Interviewer: The target is a glutaredoxin family protein from Virgibacillus, with this sequence: MNYSITICSSDSCRFCIKLKKWLDESGISYINKDVNDKDVLEEFNNYNVNAIPFTIIFDENSRKEEKITGFNPEKIMNILENLI

The starting minibinder is: DEEEEEVTEEDIEELMEEIFSQTEEIIKKASEKNQEKVIKIIMAFFAYANQADSPEELKKAMEVVKKMLDKILKKVS

Structure prediction before any mutation:
């Protein structure tokens, strides 16, 4: 695939669970980064956002990142169809 | 009066027929290089609609899916 998805999340976050369940059921691979991990939290803070889930979609062709704050499958889908 | 009306089985069937028709056309028109990627993305759209817990939620989700498929169809056409 010409893109990658990373989700900054916590196991105690209902919307994080729901988002990951949707991606699991869709067969879309993603990298989960748990914000309880110190290195992950530092990386997350560098994006200057303070809410989870936080989704990063990286287009490997353009080398551009798209960032989605919160539970927003419609925006994620819109970004995915734009990569075609 | 301006509130959402009760969703019928016919409403859902019409959307499903449109979505399947658009999906078939997209897959036929997609390049061989992109076909696997397009199919995987479309499967994510179907999974989104499958999460609906009510006919009202399902109709709204399917309308979102149809909008996304319209955009893909224009790109492969």
């Amino acid at each position: 695939m010409n893109y990658s998805i990373t989700i900054c999340s916590s196991d105690s976050c209902r919307f994080c669970i729901k988002l990951k369940k949707w991606l699991d059921e869709s067969g879309i691979s993603y990298i989960n980064k748990d914000v309880n991990d110190k290195d992950v939290l530092e990386e997350f803070n560098n994006y200057n956002v303070n809410a989870i889930p936080f989704t990063i979609i990286f287009d490997e062709n353009s080398r551009k990142e798209e960032k989605i704050t919160g539970f927003n499958p419609e925006k994620i889908m819109n970004i995915l169809e734009n990569l075609i | 009066d301006e509130e959402e009306e009760e969703v019928t089985e016919e409403d859902i069937e019409e959307l499903m027929e449109e979505i399947f028709s658009q999906t078939e056309e997209i897959i036929k028109k997609a390049s061989e290089k992109n076909q696997e990627k397009v199919i995987k993305i479309i499967m994510a759209f179907f999974a989104y609609a499958n999460q609906a817990d009510s006919p009202e939620e399902l109709k709204k989700a399917m309308e979102v899916v149809k909008k996304m498929l319209d955009k893909i169809l224009k790109k492969v056409s």

All structures and binding effects here are computed rather than measured.

What happens when the binder's tyrosine 48 becomes tryptophan?

Designer: Predicted affinity is higher, and this variant becomes the incumbent. Tyr48, in helix 2, lies against the target's Trp22, Pro73 and Met77. Tryptophan keeps Pro73 and Met77, gives up Trp22 and reaches Phe71 and Glu74, so its broader ring may cover this largely nonpolar patch better. The binder also repositions, losing contacts with the target's Leu80 and Leu83 and gaining one with Lys21.

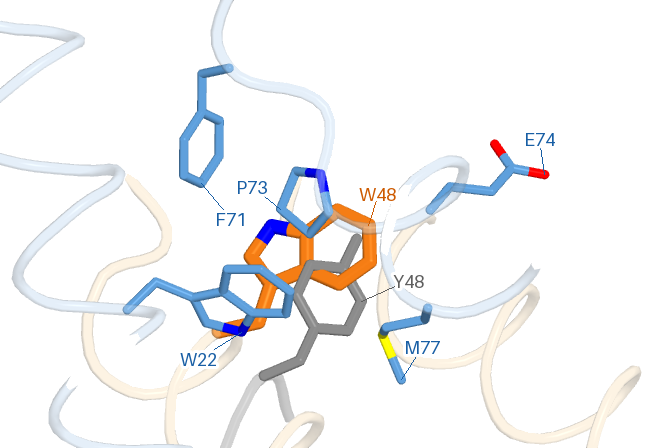
Tyrosine 48 to tryptophan is shown with the target's Trp22, Phe71, Pro73, Glu74 and Met77, with the old side chain gray, the new one orange and target residues blue. Here and below, any dashes link polar atoms that lie close in one sampled model; the discussion ignores those that don't recur across predictions.

Interviewer: What about alanine 44 to glycine, glutamate 57 to valine and lysine 60 to arginine?

Designer: Together they are expected to hurt badly, and no reliable complex emerges. In the incumbent, Ala44 nestles against the target's Trp22 and Met77, while Glu57 and Lys60, in helix 3, form salt bridges with its Lys18 and Glu74. Glycine could loosen helix 2, and valine cannot pair with lysine, but their effects are inseparable here.

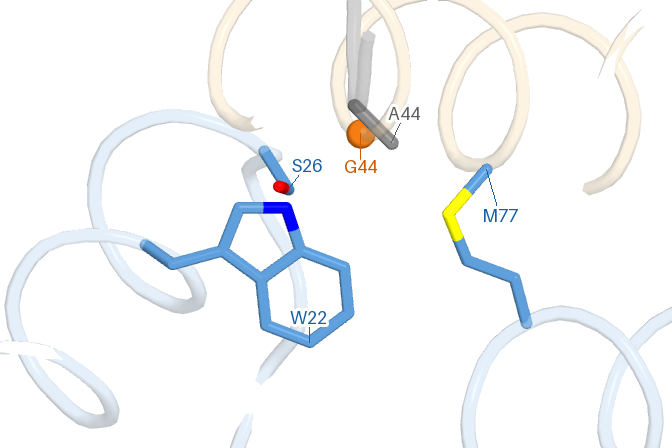
Alanine 44 to glycine is shown near the target's Trp22, Ser26 and Met77.

Interviewer: And methionine 68 to leucine?

Designer: That is predicted to be neutral, so methionine stays. From helix 3, both side chains rest against the target's Met77 and Glu81, and leucine adds Asn78. A similarly sized hydrophobic residue apparently does the same job.

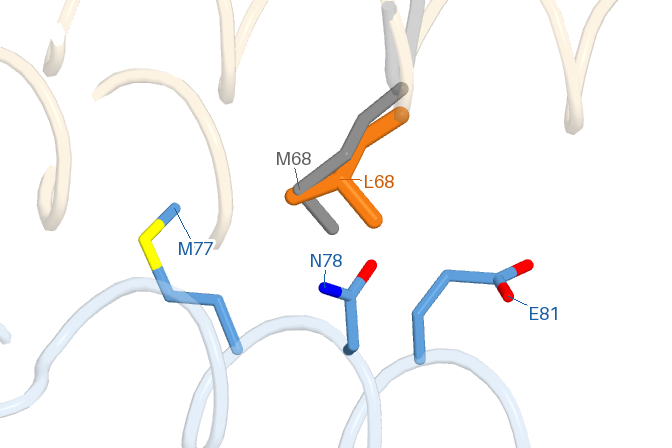
Methionine 68 to leucine is shown with the target's Met77, Asn78 and Glu81.

Interviewer: How do methionine 43 to histidine and lysine 60 to glutamine fare?

Designer: Predicted affinity hardly moves, and neither is kept. Met43, in helix 2, only grazes the target's Glu25, Ser26 and Gly27, and histidine just brushes Ser26. Gln60 gives up the salt bridge to the target's Glu74, which suggests that pairing is dispensable.

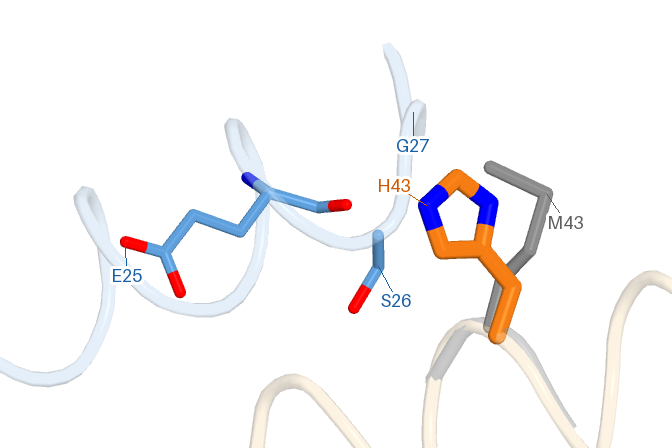
Methionine 43 to histidine is shown beside the target's Glu25, Ser26 and Gly27.

Interviewer: Suppose we combine methionine 43 to tyrosine, tryptophan 48 back to tyrosine and glutamate 57 to leucine?

Designer: That variant is much less likely to bind, by the model. Tyr43 leans on the target's Ser26, and the binder moves as Tyr48 returns to Trp22 and releases Phe71 and Glu74. Leu57 loses the bridge to the target's Lys18. Undoing the earlier gain and removing that charge could both contribute.

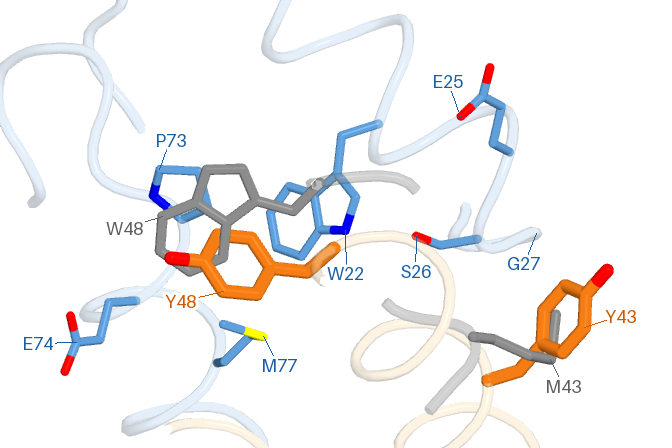
Tryptophan 48 to tyrosine and methionine 43 to tyrosine are shown with target residues including Trp22, Ser26, Pro73 and Met77.

Interviewer: What of lysine 33 to threonine, isoleucine 41 to glycine and glutamate 57 to histidine?

Designer: They are expected to reduce affinity sharply, leaving the binder without a dependable placement. Lys33 and Ile41, in helix 2, have only faint contact with the target's Ile84 and Met77, respectively. Glycine may destabilize that helix, and histidine lacks the negative charge that suits the target's Lys18.

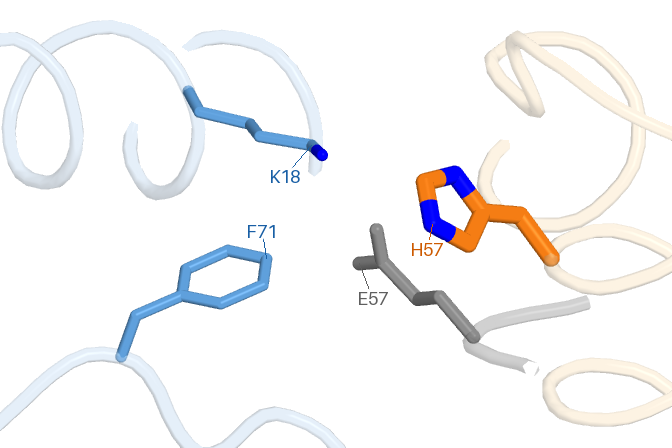
Glutamate 57 to histidine is shown with the target's Lys18 and Phe71.

Interviewer: What does methionine 43 to tyrosine do alone?

Designer: It is expected to make little difference and is not adopted. Like methionine, tyrosine only skims the target around Ser26. The earlier loss with Tyr43 therefore probably comes from the accompanying substitutions at 48 and 57.

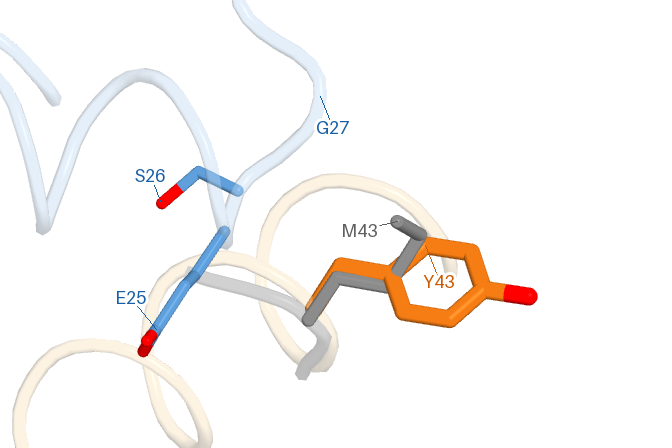
Methionine 43 to tyrosine is shown beside the target's Glu25, Ser26 and Gly27.

Interviewer: And reversing a charge, with lysine 60 to glutamate?

Designer: The reversal is predicted to be neutral, and Lys60 remains. A salt bridge with the target's Glu74 gives way to neighboring negative charges, which ordinarily repel. However, the binder's Lys67 now pairs with Glu74, plausibly compensating.

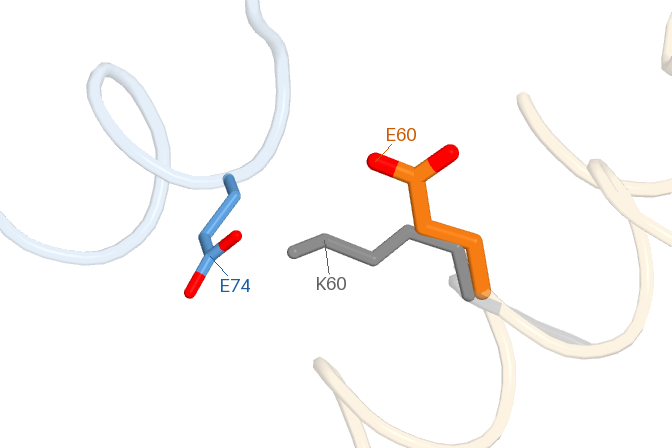
Lysine 60 to glutamate is shown with the target's Glu74.

Interviewer: How about glutamine 51 to asparagine?

Designer: Predicted affinity is about the same, so the incumbent stands. Gln51, in helix 2, sits against the target's Lys21 and Trp22. The shorter asparagine loses Trp22 but hydrogen bonds to Lys21 and Glu25, with a backbone hydrogen bond to Lys18. These may merely offset the lost packing and the cost of displacing water.

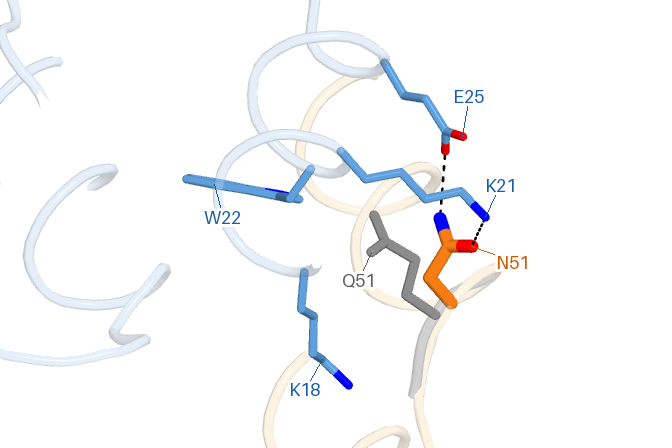
Glutamine 51 to asparagine is shown with the target's Lys18, Lys21, Trp22 and Glu25.

Interviewer: What follows from tryptophan 48 to methionine with glutamine 51 to tyrosine?

Designer: The pair is predicted to be strongly deleterious, with no trustworthy bound arrangement. Methionine removes the broad ring covering the target's Pro73 and Met77, while tyrosine brings bulk where glutamine meets its Lys21 and Trp22. Either could be responsible.

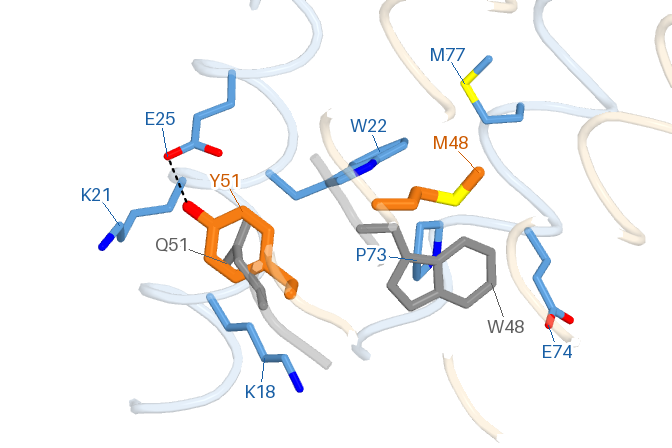
Glutamine 51 to tyrosine and tryptophan 48 to methionine are shown with target residues including Lys21, Trp22, Pro73 and Met77.

Interviewer: And glutamate 57 to tryptophan by itself?

Designer: It is expected to hurt greatly, and the model cannot settle on a complex. A bulky, uncharged ring replaces the carboxylate paired with the target's Lys18. This isolates position 57 as sensitive, though lost charge and added bulk could both matter.

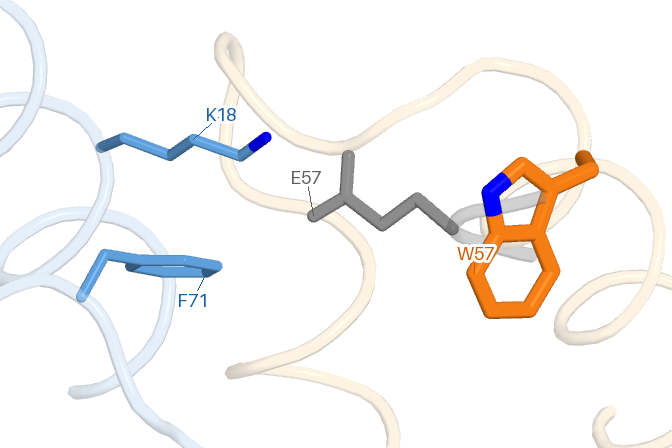
Glutamate 57 to tryptophan, laid onto the incumbent's pose, is shown with the target's Lys18 and Phe71.

Interviewer: What about lysine 33 to alanine, alanine 47 to valine and methionine 68 to arginine?

Designer: Overall they are predicted to be neutral, and none is carried forward. Ala33 loses a faint touch on the target's Ile84. Val47, in helix 2, keeps alanine's contact with the target's Glu25 and adds Trp22. Arg68 still lies along the target's Met77 while bridging to Glu74 and Glu81. But the binder shifts, parting its Ala44 from Met77 and its Trp48 from Phe71, so gains and losses may cancel.

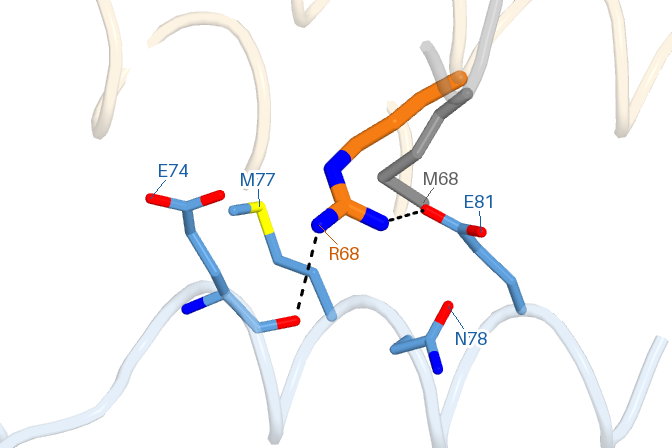
Methionine 68 to arginine is shown with the target's Glu74, Met77, Asn78 and Glu81.

Interviewer: And alanine 47 to glutamate, aspartate 53 to glutamate and lysine 71 to phenylalanine?

Designer: Binding becomes far less likely, by the model, which finds no convincing placement. Ala47 adjoins the target's Glu25, so glutamate there could bring crowding and repulsion. Asp53, in a loop, pairs with the target's Arg14 and Lys18, and its replacement preserves the charge. Lys71, in helix 3, has no lasting contact to lose. Position 47 is a reasonable suspect, but is not isolated.

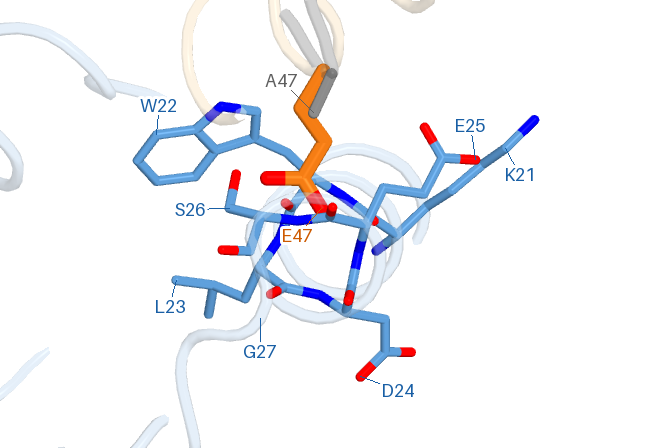
Alanine 47 to glutamate, laid onto the incumbent's pose, is shown with target residues including Trp22, Glu25 and Ser26.

Interviewer: What happens with glutamate 57 to aspartate?

Designer: Predicted affinity is lower, so glutamate stays. Aspartate has the same charge but is one carbon shorter, and the bridge to the target's Lys18 disappears. The binder's Gln51 also trades the target's Trp22 for a hydrogen bond to the Lys18 backbone. Position 57 seems to need reach as well as charge.

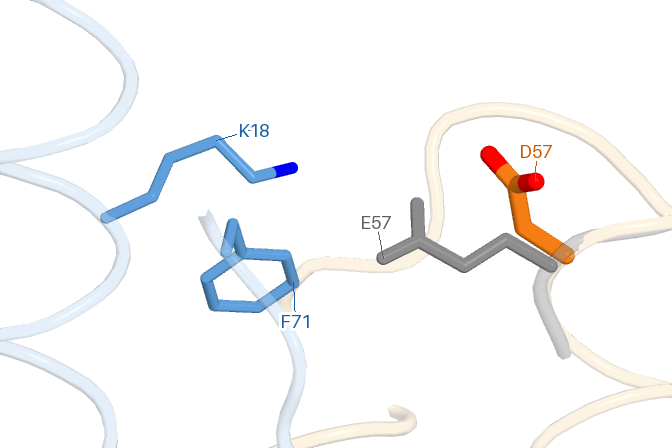
Glutamate 57 to aspartate is shown with the target's Lys18 and Phe71.

Interviewer: How do phenylalanine 45 to tyrosine, glutamate 57 to leucine and lysine 60 to glutamine fare?

Designer: They are expected to reduce affinity severely, and the bound arrangement becomes uncertain. Phe45, in helix 2, only brushes the target's Met77, while the other substitutions remove charges paired with its Lys18 and Glu74. Since Gln60 is tolerated elsewhere, losing Glu57 is the likelier cause, though Tyr45 may contribute.

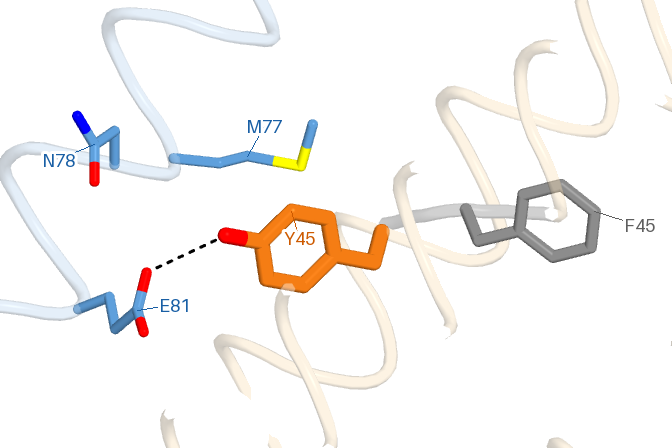
Phenylalanine 45 to tyrosine is shown near the target's Met77, Asn78 and Glu81.

Interviewer: What about methionine 43 to arginine, aspartate 53 to glutamate and lysine 71 to arginine?

Designer: This combination is expected to help, and it becomes the incumbent. Arg43 turns a glancing contact into a hydrogen bond to the backbone of the target's Glu25 and rests against Ser26. Glu53 preserves the bridges to the target's Arg14 and Lys18. Arg71, unlike the lysine, engages the target, hydrogen bonding to Asn78 and pairing with Glu81, which the binder's Lys37 releases. Arginine's reach and multiple donors plausibly suit these sites, but no single substitution can take the credit.

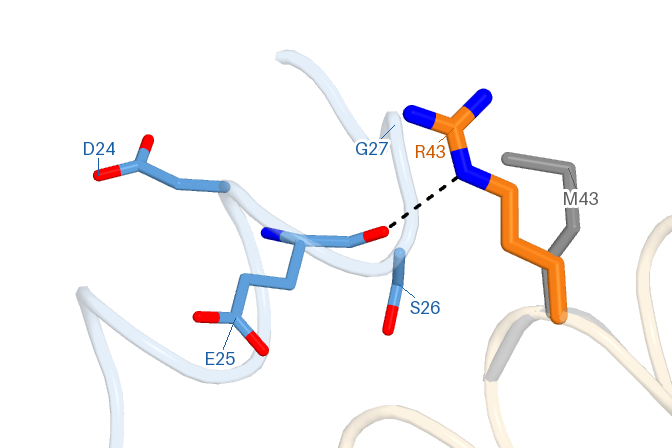
Methionine 43 to arginine is shown with the target's Asp24, Glu25, Ser26 and Gly27.

Interviewer: And alanine 44 to methionine with alanine 47 to threonine?

Designer: The pair is expected to enhance affinity, and both join the incumbent. Met44 keeps alanine's backbone hydrogen bond to the target's Trp22 and extends its packing from Met77 to Trp22, Ser26, Ile28 and Leu80. Thr47 stays against the target's Glu25 and adds hydrogen bonds to Trp22 and Ser26. The binder's Trp48 also regains Trp22. Filling a mostly hydrophobic hollow and satisfying its polar rim may both contribute.

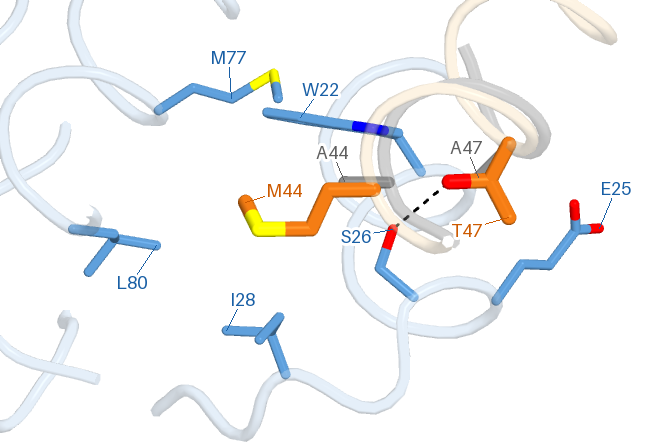
Alanine 44 to methionine and alanine 47 to threonine are shown with the target's Trp22, Glu25, Ser26, Ile28, Met77 and Leu80.

Interviewer: What of isoleucine 41 to leucine and phenylalanine 45 to valine?

Designer: Predicted affinity is much lower, and both are rejected. Where the old side chains barely reach the target, Leu41 meets its Leu80, Glu81 and Ile84, and Val45 meets Met77. Meanwhile the binder's Trp48 loses Glu74, and its Gln51 loses Lys21. These contacts do not readily explain so large a drop, though removing phenylalanine might weaken the binder's own core.

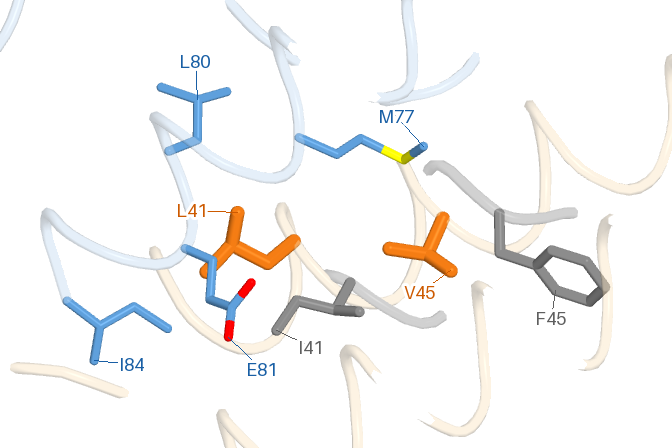
Isoleucine 41 to leucine and phenylalanine 45 to valine are shown with the target's Met77, Leu80, Glu81 and Ile84.

Interviewer: Which design comes out best overall?

Designer: The incumbent with Arg43, Met44, Thr47, Trp48, Glu53 and Arg71. Its predicted affinity is far higher than the starting design's, and its interface is modelled with confidence. Its sequence is: DEEEEEVTEEDIEELMEEIFSQTEEIIKKASEKNQEKVIKIIRMFFTWANQAESPEELKKAMEVVKKMLDRILKKVS

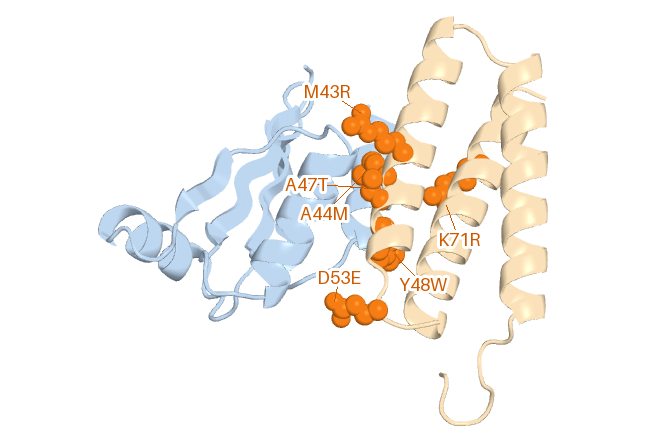
The final complex is shown with the target pale blue, the binder pale orange and side chains that differ from the start as orange spheres.

Interviewer: So what does this target want from a binder?

Designer: The predictions favor a hydrophobic center around the target's Trp22, Pro73 and Met77, covered by a broad ring at binder position 48 and a long, flexible side chain at 44, with methionine or leucine at 68. A small hydrogen-bonding residue at 47 and an amide at 51 suit the polar rim.

Around that center, they favor acidic residues at 53 and 57 facing the target's Arg14 and Lys18, with glutamate's full length at 57. Arginines at 43 and 71 suit the target's Glu25 backbone and its Asn78 and Glu81, although their support comes from a combined variant. Position 60 is forgiving.

Above all, the predictions argue against replacing Glu57. More tentatively, they disfavor glycine in helix 2, an acid at 47, a smaller side chain at 48, and changing Ile41 and Phe45 together, even when that adds contact with the target.